# Mutations at a nanobody interface with a Rieske domain-containing protein

The target was a Rieske domain-containing protein from Chloroflexota.

Target sequence: MEIPEKKLNENEFYLRDIPTGGIRLIQFNSHRVAVYNVSGKFYATSEECTHAGGPLSEGVLKENEVVCPWHDSCFNVITGAVTCPPADEPLKTYQVIINGDIGRIEIAS

Starting nanobody, numbered sequentially along the chain: QVQLVESGGGLVQAEGSLRLSCLVSGDIGRQYILGWYRQAPGKQREFVARIGTYGSTYYADSVRGRFTISKDNSKKTLYLQMGSLQPEDTAVYYCRLGGLNEYWGQGTQVTVSS

Backbone model:
């Protein structure tokens, strides 16, 4: 068993743990946030699809669009905008601050 | 390349059970959605159940509580446990992989007699 380089805060993640095209659920406090690796750039949205609450981290990332696993609603992960029905409301997005090999999700900034 | 092969279909009496399997071969990527769909004669193919990358499940209302979708990553196999089967469950059942590309199996017949 290897010990991590640094103990992470709950809103932090190692960049290497989310490979290109991957999605990871990060939970901290009362927040559930999906983090996406789009060709080495990291973006974050609310985890729940705005249609029926489907878990976006369980879906598919096609370039900068996520496909919800429940009903195939799609969203631009950079802007949160709906790109495919049945969802009709955008996702919340969050800033991801990169420091070295660690990403940090910022709330309400 | 990616292939999906269903098995486990057959004839069963009403209120009976069946377990369908879908063997998945090839590279399916890091993020994917596996699912079961069915098509009765003269009807459109309809959604039955889906399971996401990390195991989150979702069911059509008509099968919720009676069917269970699951997967075994080590065997690369998707399952559908079907219980309390009724004649209206009669259909060809298809395995589907959603991801960068969409793939379908050839289907397996399930027939529920009264």
């Amino acid at each position: 068993m290897e010990i991590p380089e640094k103990k992470l805060n709950e809103n932090e993640f190692y960049l290497r743990d989310i490979p290109t095209g991957g999605i990871r659920l990060i939970q901290f406090n009362s927040h559930r946030v999906a983090v996406y690796n789009v060709s080495g750039k990291f973006y974050a949205t609310s985890e729940e699809c705005t249609h029926a609450g489907g878990p976006l981290s369980e879906g598919v990332l096609k370039e900068n669009e996520v496909v919800c696993p429940w009903h195939d609603s799609c969203f631009n992960v950079i802007t949160g905008a709906v790109t495919c029905p049945p969802a009709d409301e955008p996702l919340k997005t969050y800033q991801v601050i990169i420091n070295g090999d660690i990403g940090r999700i910022e709330i309400a900034s | 390349q990616v292939q999906l092969v269903e098995s486990g279909g057959g004839l069963v009496q009403a209120e009976g059970s069946l377990r369908l399997s879908c063997l998945v071969s090839g590279d399916i990527g890091r993020q994917y959605i596996l699912g079961w769909y069915r098509q009765a004669p003269g009807k459109q193919r309809e959604f039955v159940a889906r399971i996401g990358t990390y195991g989150s499940t979702y069911y059509a209302d008509s099968v919720r509580g009676r069917f269970t979708i699951s997967k075994d990553n080590s065997k690369k196999t998707l399952y559908l446990q079907m219980g309390s089967l009724q004649p209206e469950d009669t259909a060809v059942y298809y395995c589907r992989l959603g991801g960068l590309n969409e793939y379908w199996g050839q289907g397996t017949q399930v027939t529920v007699s009264s």

All structures, and every verdict on whether a mutation strengthened, weakened or maintained binding, came from computation rather than measurement.

## CDR3 and the CDR2 loop

The first design, G98L, ranked better than the starting nanobody and became the baseline. In CDR3, Gly98 had only grazed target Val60, whereas leucine also reached lightly to Lys62, Val67 and Asp72. Elsewhere, binder Arg50 and Thr53 gained hydrogen bonds to the backbones of target Trp70 and Gly59, and binder Arg96 formed a salt bridge with target Asp72. The benefit may therefore have been partly indirect.

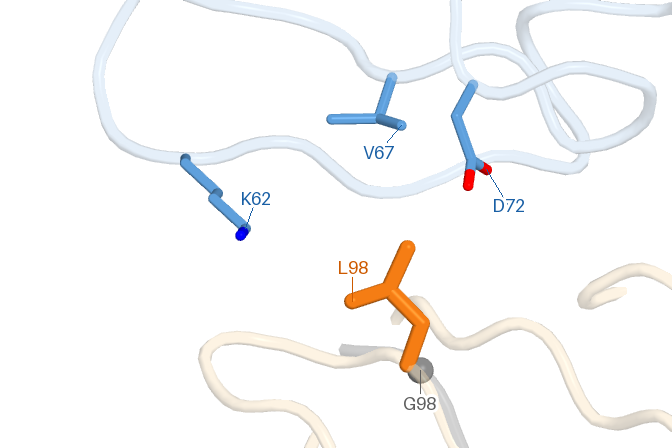
G98L, with the old side chain in gray, the new one in orange, and target Lys62, Val67 and Asp72 in blue. Here and below, any dashes link polar atoms that lie close in one sampled model; the discussion ignores those that don't recur across predictions.

Y54Q+R96K ranked far worse and was not kept. Binder Tyr54 had lain against target Ser57 and Glu58 and hydrogen-bonded to the Ile23 backbone, while binder Arg96 had paired with target Asp72. Glutamine lacks the aromatic surface, and lysine keeps the charge with a shorter reach. No reliable complex was predicted, and the two effects could not be separated.

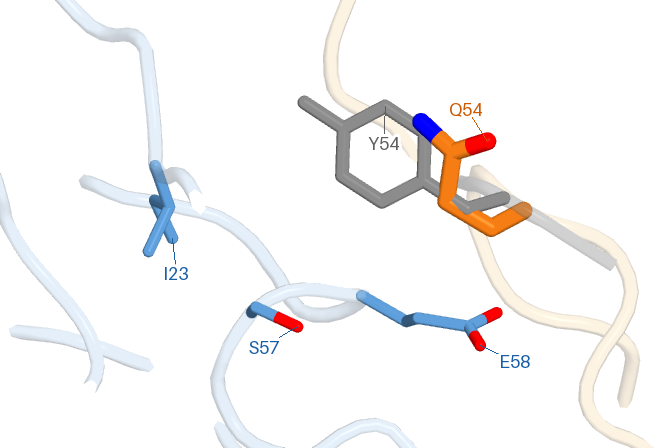
Y54Q beside target Ile23, Ser57 and Glu58.

S56L+L100W was a far poorer predicted binder than the baseline. Binder Ser56 had sat against target Glu58, bonding to it through the main chain, and binder Leu100 had rested on target Lys62. Either larger replacement could have crowded its site, although the design could not be placed with confidence.

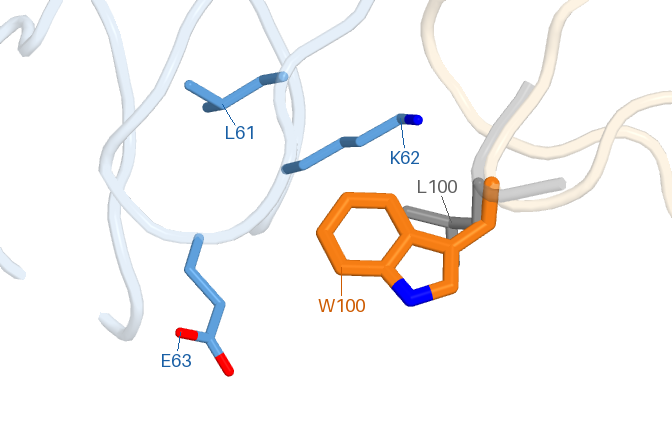
L100W, laid onto the earlier design's pose, with target Leu61, Lys62 and Glu63.

G55L+Y58N came out far behind in the prediction. Binder Leu55 preserved the backbone hydrogen bond to target Glu58. Binder Tyr58 had packed against target Trp70 and His71 and hydrogen-bonded to the latter, but the shorter asparagine engaged only Trp70. Binder Gln31 also lost its bond to target Ile23, and binder Leu100 its packing against target Lys62. New hydrogen bonds to Trp70 apparently did not compensate.

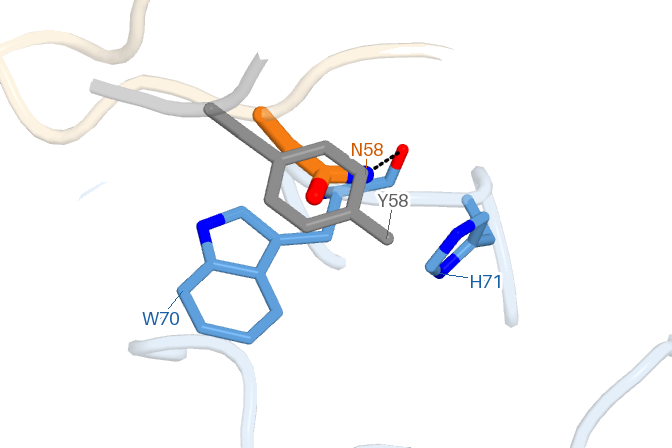
Y58N next to target Trp70 and His71.

## Positions around target residues 58 to 62

Y32S+G52Y ranked far worse, leaving G98L as the only retained mutation. Binder Tyr32 had made marginal contact with target Glu58, Gly59 and Val60, as had binder Gly52 with target Glu58 and Pro69. A ring may not have fitted in place of glycine, or Tyr32 may have supported the shape of CDR1. Without a dependable pose, both readings remained tentative.

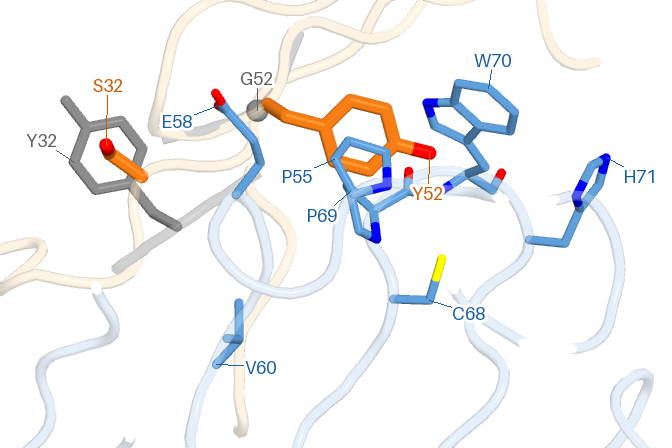
Y32S+G52Y, laid onto the earlier design's pose, with target Pro55, Glu58, Val60, Cys68, Pro69, Trp70 and His71.

R96H+G99S was expected to enhance affinity, and both mutations entered the baseline. Binder His96 made no stable target contact, giving up the salt bridge to target Asp72, while binder Ser99 brushed target Val60 and Lys62 as glycine had. Binder Arg50 and Thr53 also lost hydrogen bonds to the target backbone. The contacts did not explain the gain, but the salt bridge from position 96 was evidently dispensable here.

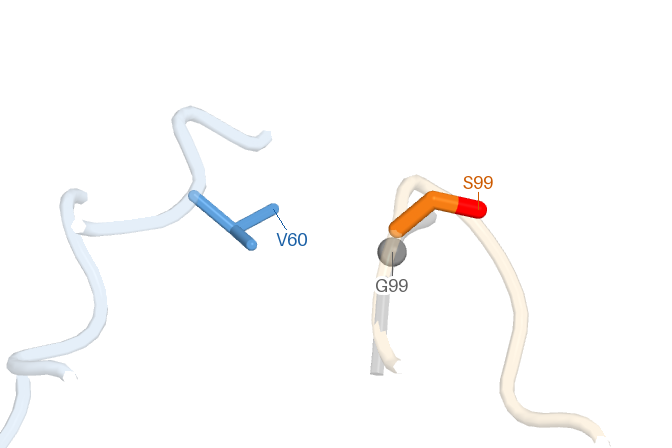
G99S near target Val60.

G55N ranked about level with the baseline and was not adopted. Binder Gly55 had bonded to target Glu58 through its backbone, whereas asparagine made only faint contact. Asparagine can adopt turn conformations typical of glycine, which may explain why it was tolerated.

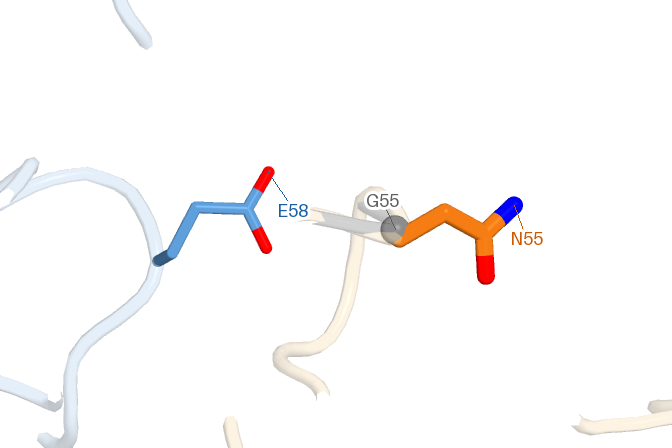
G55N beside target Glu58.

## CDR1 and the neighboring CDR2 contacts

Y32I+I33N was expected to reduce affinity sharply, and no trustworthy pose emerged. Binder Tyr32 had touched the target only lightly, but Ile33 had packed against target Gly59, Val60 and Pro69. A polar amide probably suited that nonpolar patch poorly, though the change at position 32 may have contributed.

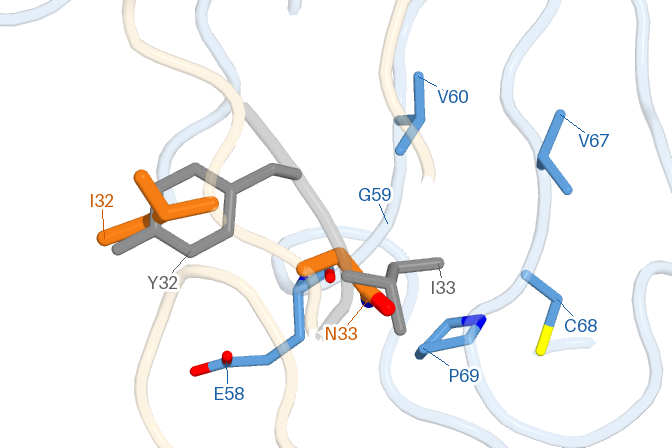
Y32I+I33N, laid onto the earlier design's pose, with target Glu58, Gly59, Val60, Val67, Cys68 and Pro69.

R30I came out ahead in the prediction and was carried forward. Binder Arg30 had packed only against target Pro19, while isoleucine also covered Gly21 and Gly22. This proline and glycine surface offers no charged partner for arginine, so a compact hydrophobic side chain plausibly fitted it better. Binder Thr53 also recovered its hydrogen bonds to the backbone of target Glu58 and packed against that residue.

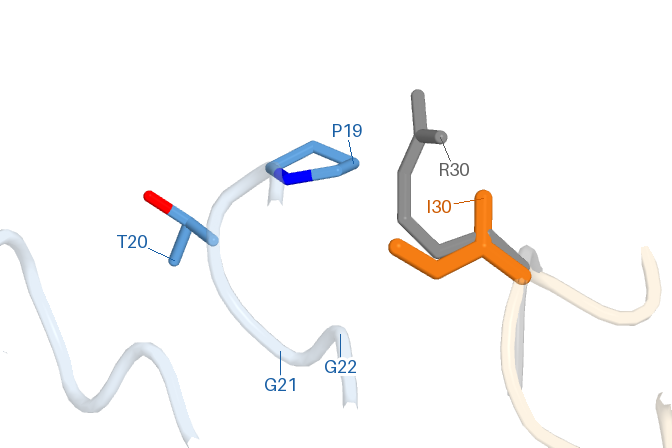
R30I with target Pro19, Thr20, Gly21 and Gly22.

Y32F+Y54L ranked far worse than the new baseline. Binder Phe32 retained the light contacts of tyrosine. Binder Leu54 still engaged target Glu58, but lacked the packing against Ser57 and the hydrogen bonds to Arg24 and the Ile23 backbone that Tyr54 had made in this baseline. Binder Thr53 and Ser56 also loosened their hold on Glu58. These losses pointed to position 54 without isolating it.

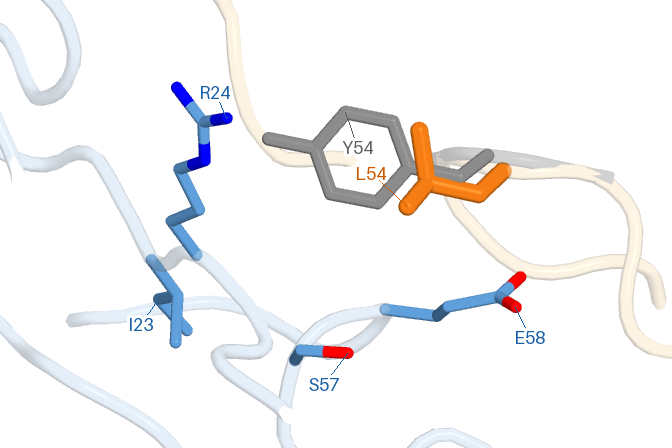
Y54L with target Ile23, Arg24, Ser57 and Glu58.

I33Q gave a far poorer predicted binder. Glutamine hydrogen-bonded to the backbone of target Glu58 and stayed against Pro69, but lost the packing of isoleucine against Gly59 and Val60. Binder Ile30 and Thr53 also shed contacts, although Leu98 settled onto target Val60. This single mutation suggested that a new hydrogen bond could not replace nonpolar packing at position 33.

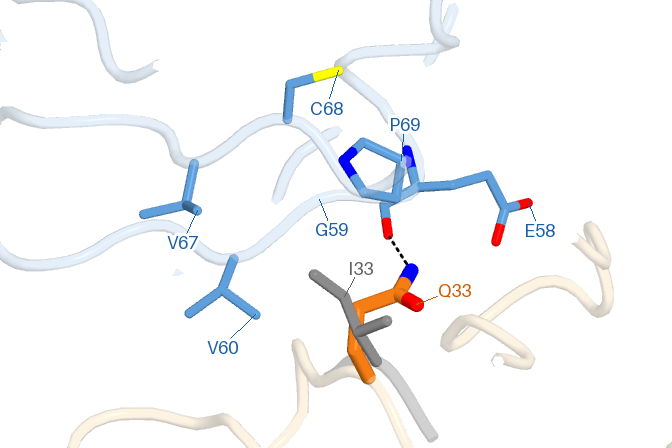
I33Q with target Glu58, Gly59, Val60, Val67, Cys68 and Pro69.

Q31D+S56N fell far behind in the prediction and could not be positioned reliably. Binder Gln31 had hydrogen-bonded to the backbones of target Ile23, Ser57 and Gly59, linking separate stretches of the chain. Aspartate is shorter, negatively charged and without an amide donor, so it probably could not sustain that network. Replacing binder Ser56 may also have disturbed the fit against target Glu58.

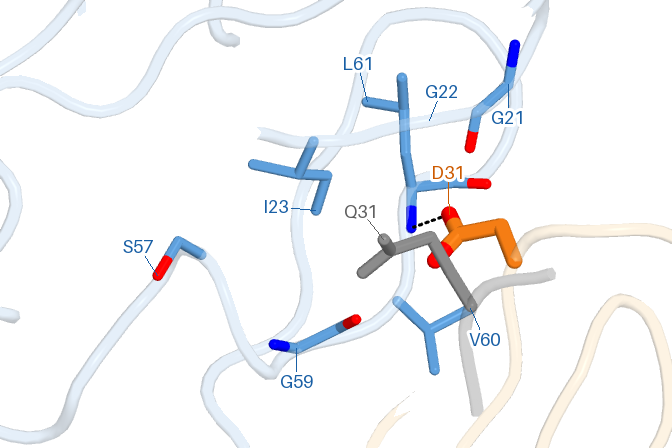
Q31D with target Gly21, Gly22, Ile23, Ser57, Gly59, Val60 and Leu61.

## Target Val60 and the loop around Trp70

R50Y was expected to reduce affinity greatly. Binder Arg50 had formed a salt bridge with target Asp72 and a hydrogen bond to the Pro69 backbone. The tyrosine design yielded no convincing complex, consistent with a need for a long, positively charged donor that a neutral ring could not meet.

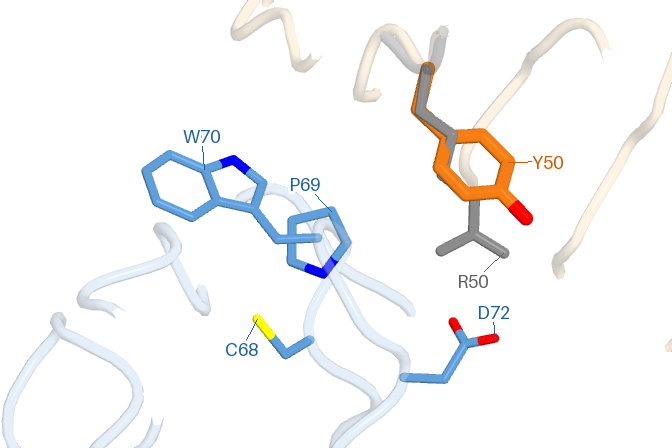
R50Y, laid onto the earlier design's pose, with target Cys68, Pro69, Trp70 and Asp72.

I33M+S56Y ranked far worse, and its placement was uncertain. Methionine is nonpolar but lacks the branched shape with which binder Ile33 had met target Gly59, Val60 and Pro69. Tyrosine added considerable bulk where binder Ser56 had adjoined target Glu58. Either mutation could have been responsible.

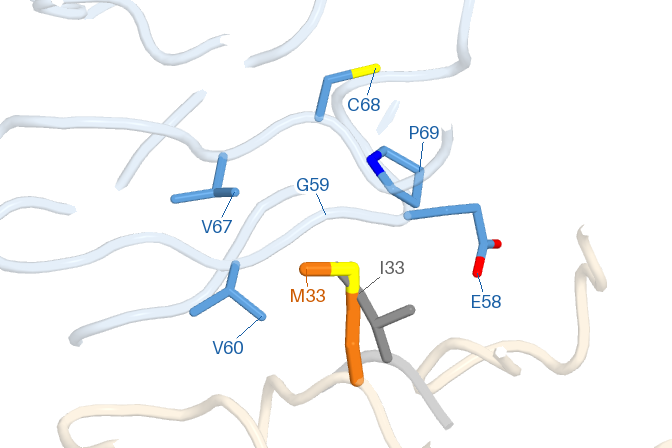
I33M with target Glu58, Gly59, Val60, Val67, Cys68 and Pro69.

S99L produced a much poorer predicted binder. Like serine, leucine only skimmed target Val60 and Lys62. Its binder neighbors Leu98 and Leu100 gained contacts with those residues, but binder Ile30 lost its packing against target Gly21 and Gly22. Extra bulk in CDR3 may have shifted the nanobody at the expense of CDR1.

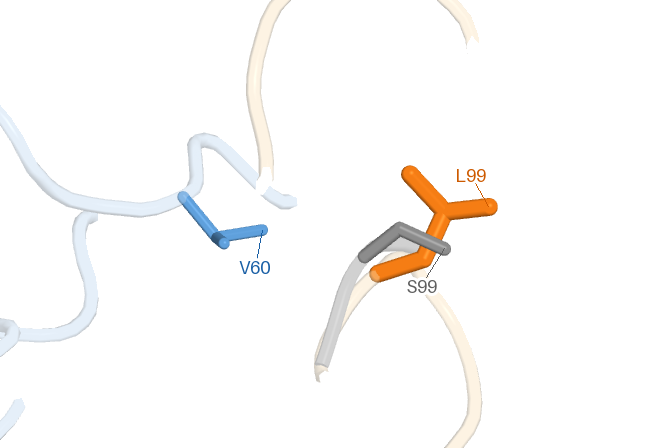
S99L near target Val60.

Y32Q+Y58T came out behind in the prediction, and the baseline stood. Binder Gln32 kept the marginal contacts of tyrosine, while Thr58 packed against target Trp70 but no longer engaged His71. Binder Ser56 gained contacts with target Pro55 and Trp70, and binder Leu100 lost its packing against target Lys62. The design containing Y58N had also lost His71, suggesting that the reach of Tyr58 mattered, although neither mutation was tested alone.

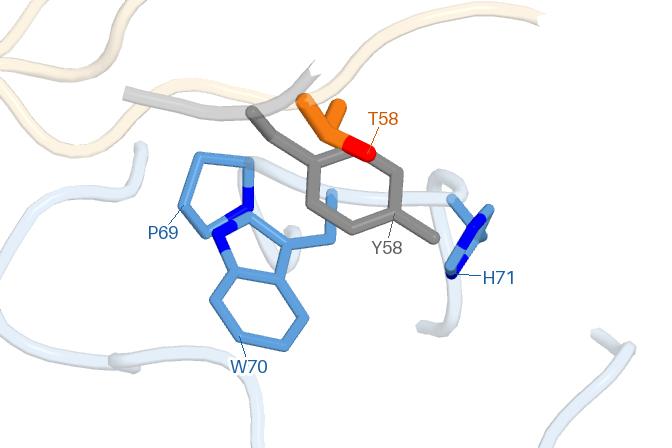
Y58T with target Pro69, Trp70 and His71.

## The assembled interface

The best design was R30I+R96H+G98L+G99S, which ranked far better than the starting nanobody and had a confidently predicted interface.

Final sequence: QVQLVESGGGLVQAEGSLRLSCLVSGDIGIQYILGWYRQAPGKQREFVARIGTYGSTYYADSVRGRFTISKDNSKKTLYLQMGSLQPEDTAVYYCHLLSLNEYWGQGTQVTVSS

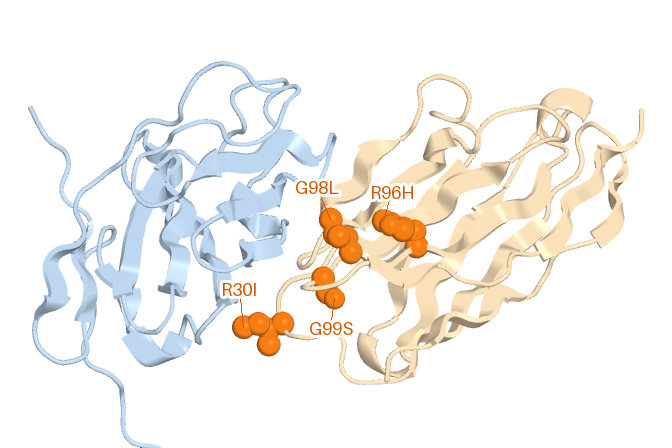
The whole final complex, with the target in pale blue, the binder in pale orange and the side chains that differ from the start as orange spheres.

The predictions favored an interface carried mainly by CDR1 and CDR2. In CDR1, they preferred branched hydrophobic side chains, with Ile30 against target Pro19, Gly21 and Gly22, and Ile33 against target Gly59, Val60 and Pro69. Between them, the amide of binder Gln31 bonded to the target backbone. In CDR2, they favored the positive charge of Arg50 opposite target Asp72, and a loop from Thr53 to Ser56 whose backbone held target Glu58. Binder Tyr54 and Tyr58 each supplied both aromatic packing and hydrogen bonding, though the evidence for keeping them, as for Gln31, came from paired mutations. CDR3 contacted the target lightly, with Leu100 on target Lys62, and fared best with leucine at 98 and with His96 and a small Ser99 together.

The clearest changes to avoid in the binder, according to the predictions, were a polar side chain at 33, tyrosine in place of Arg50 and a bulky leucine at 99. Designs that enlarged Gly52, Ser56 or Leu100, or replaced Tyr32, also ranked worse, but always carried another mutation that could have been the cause.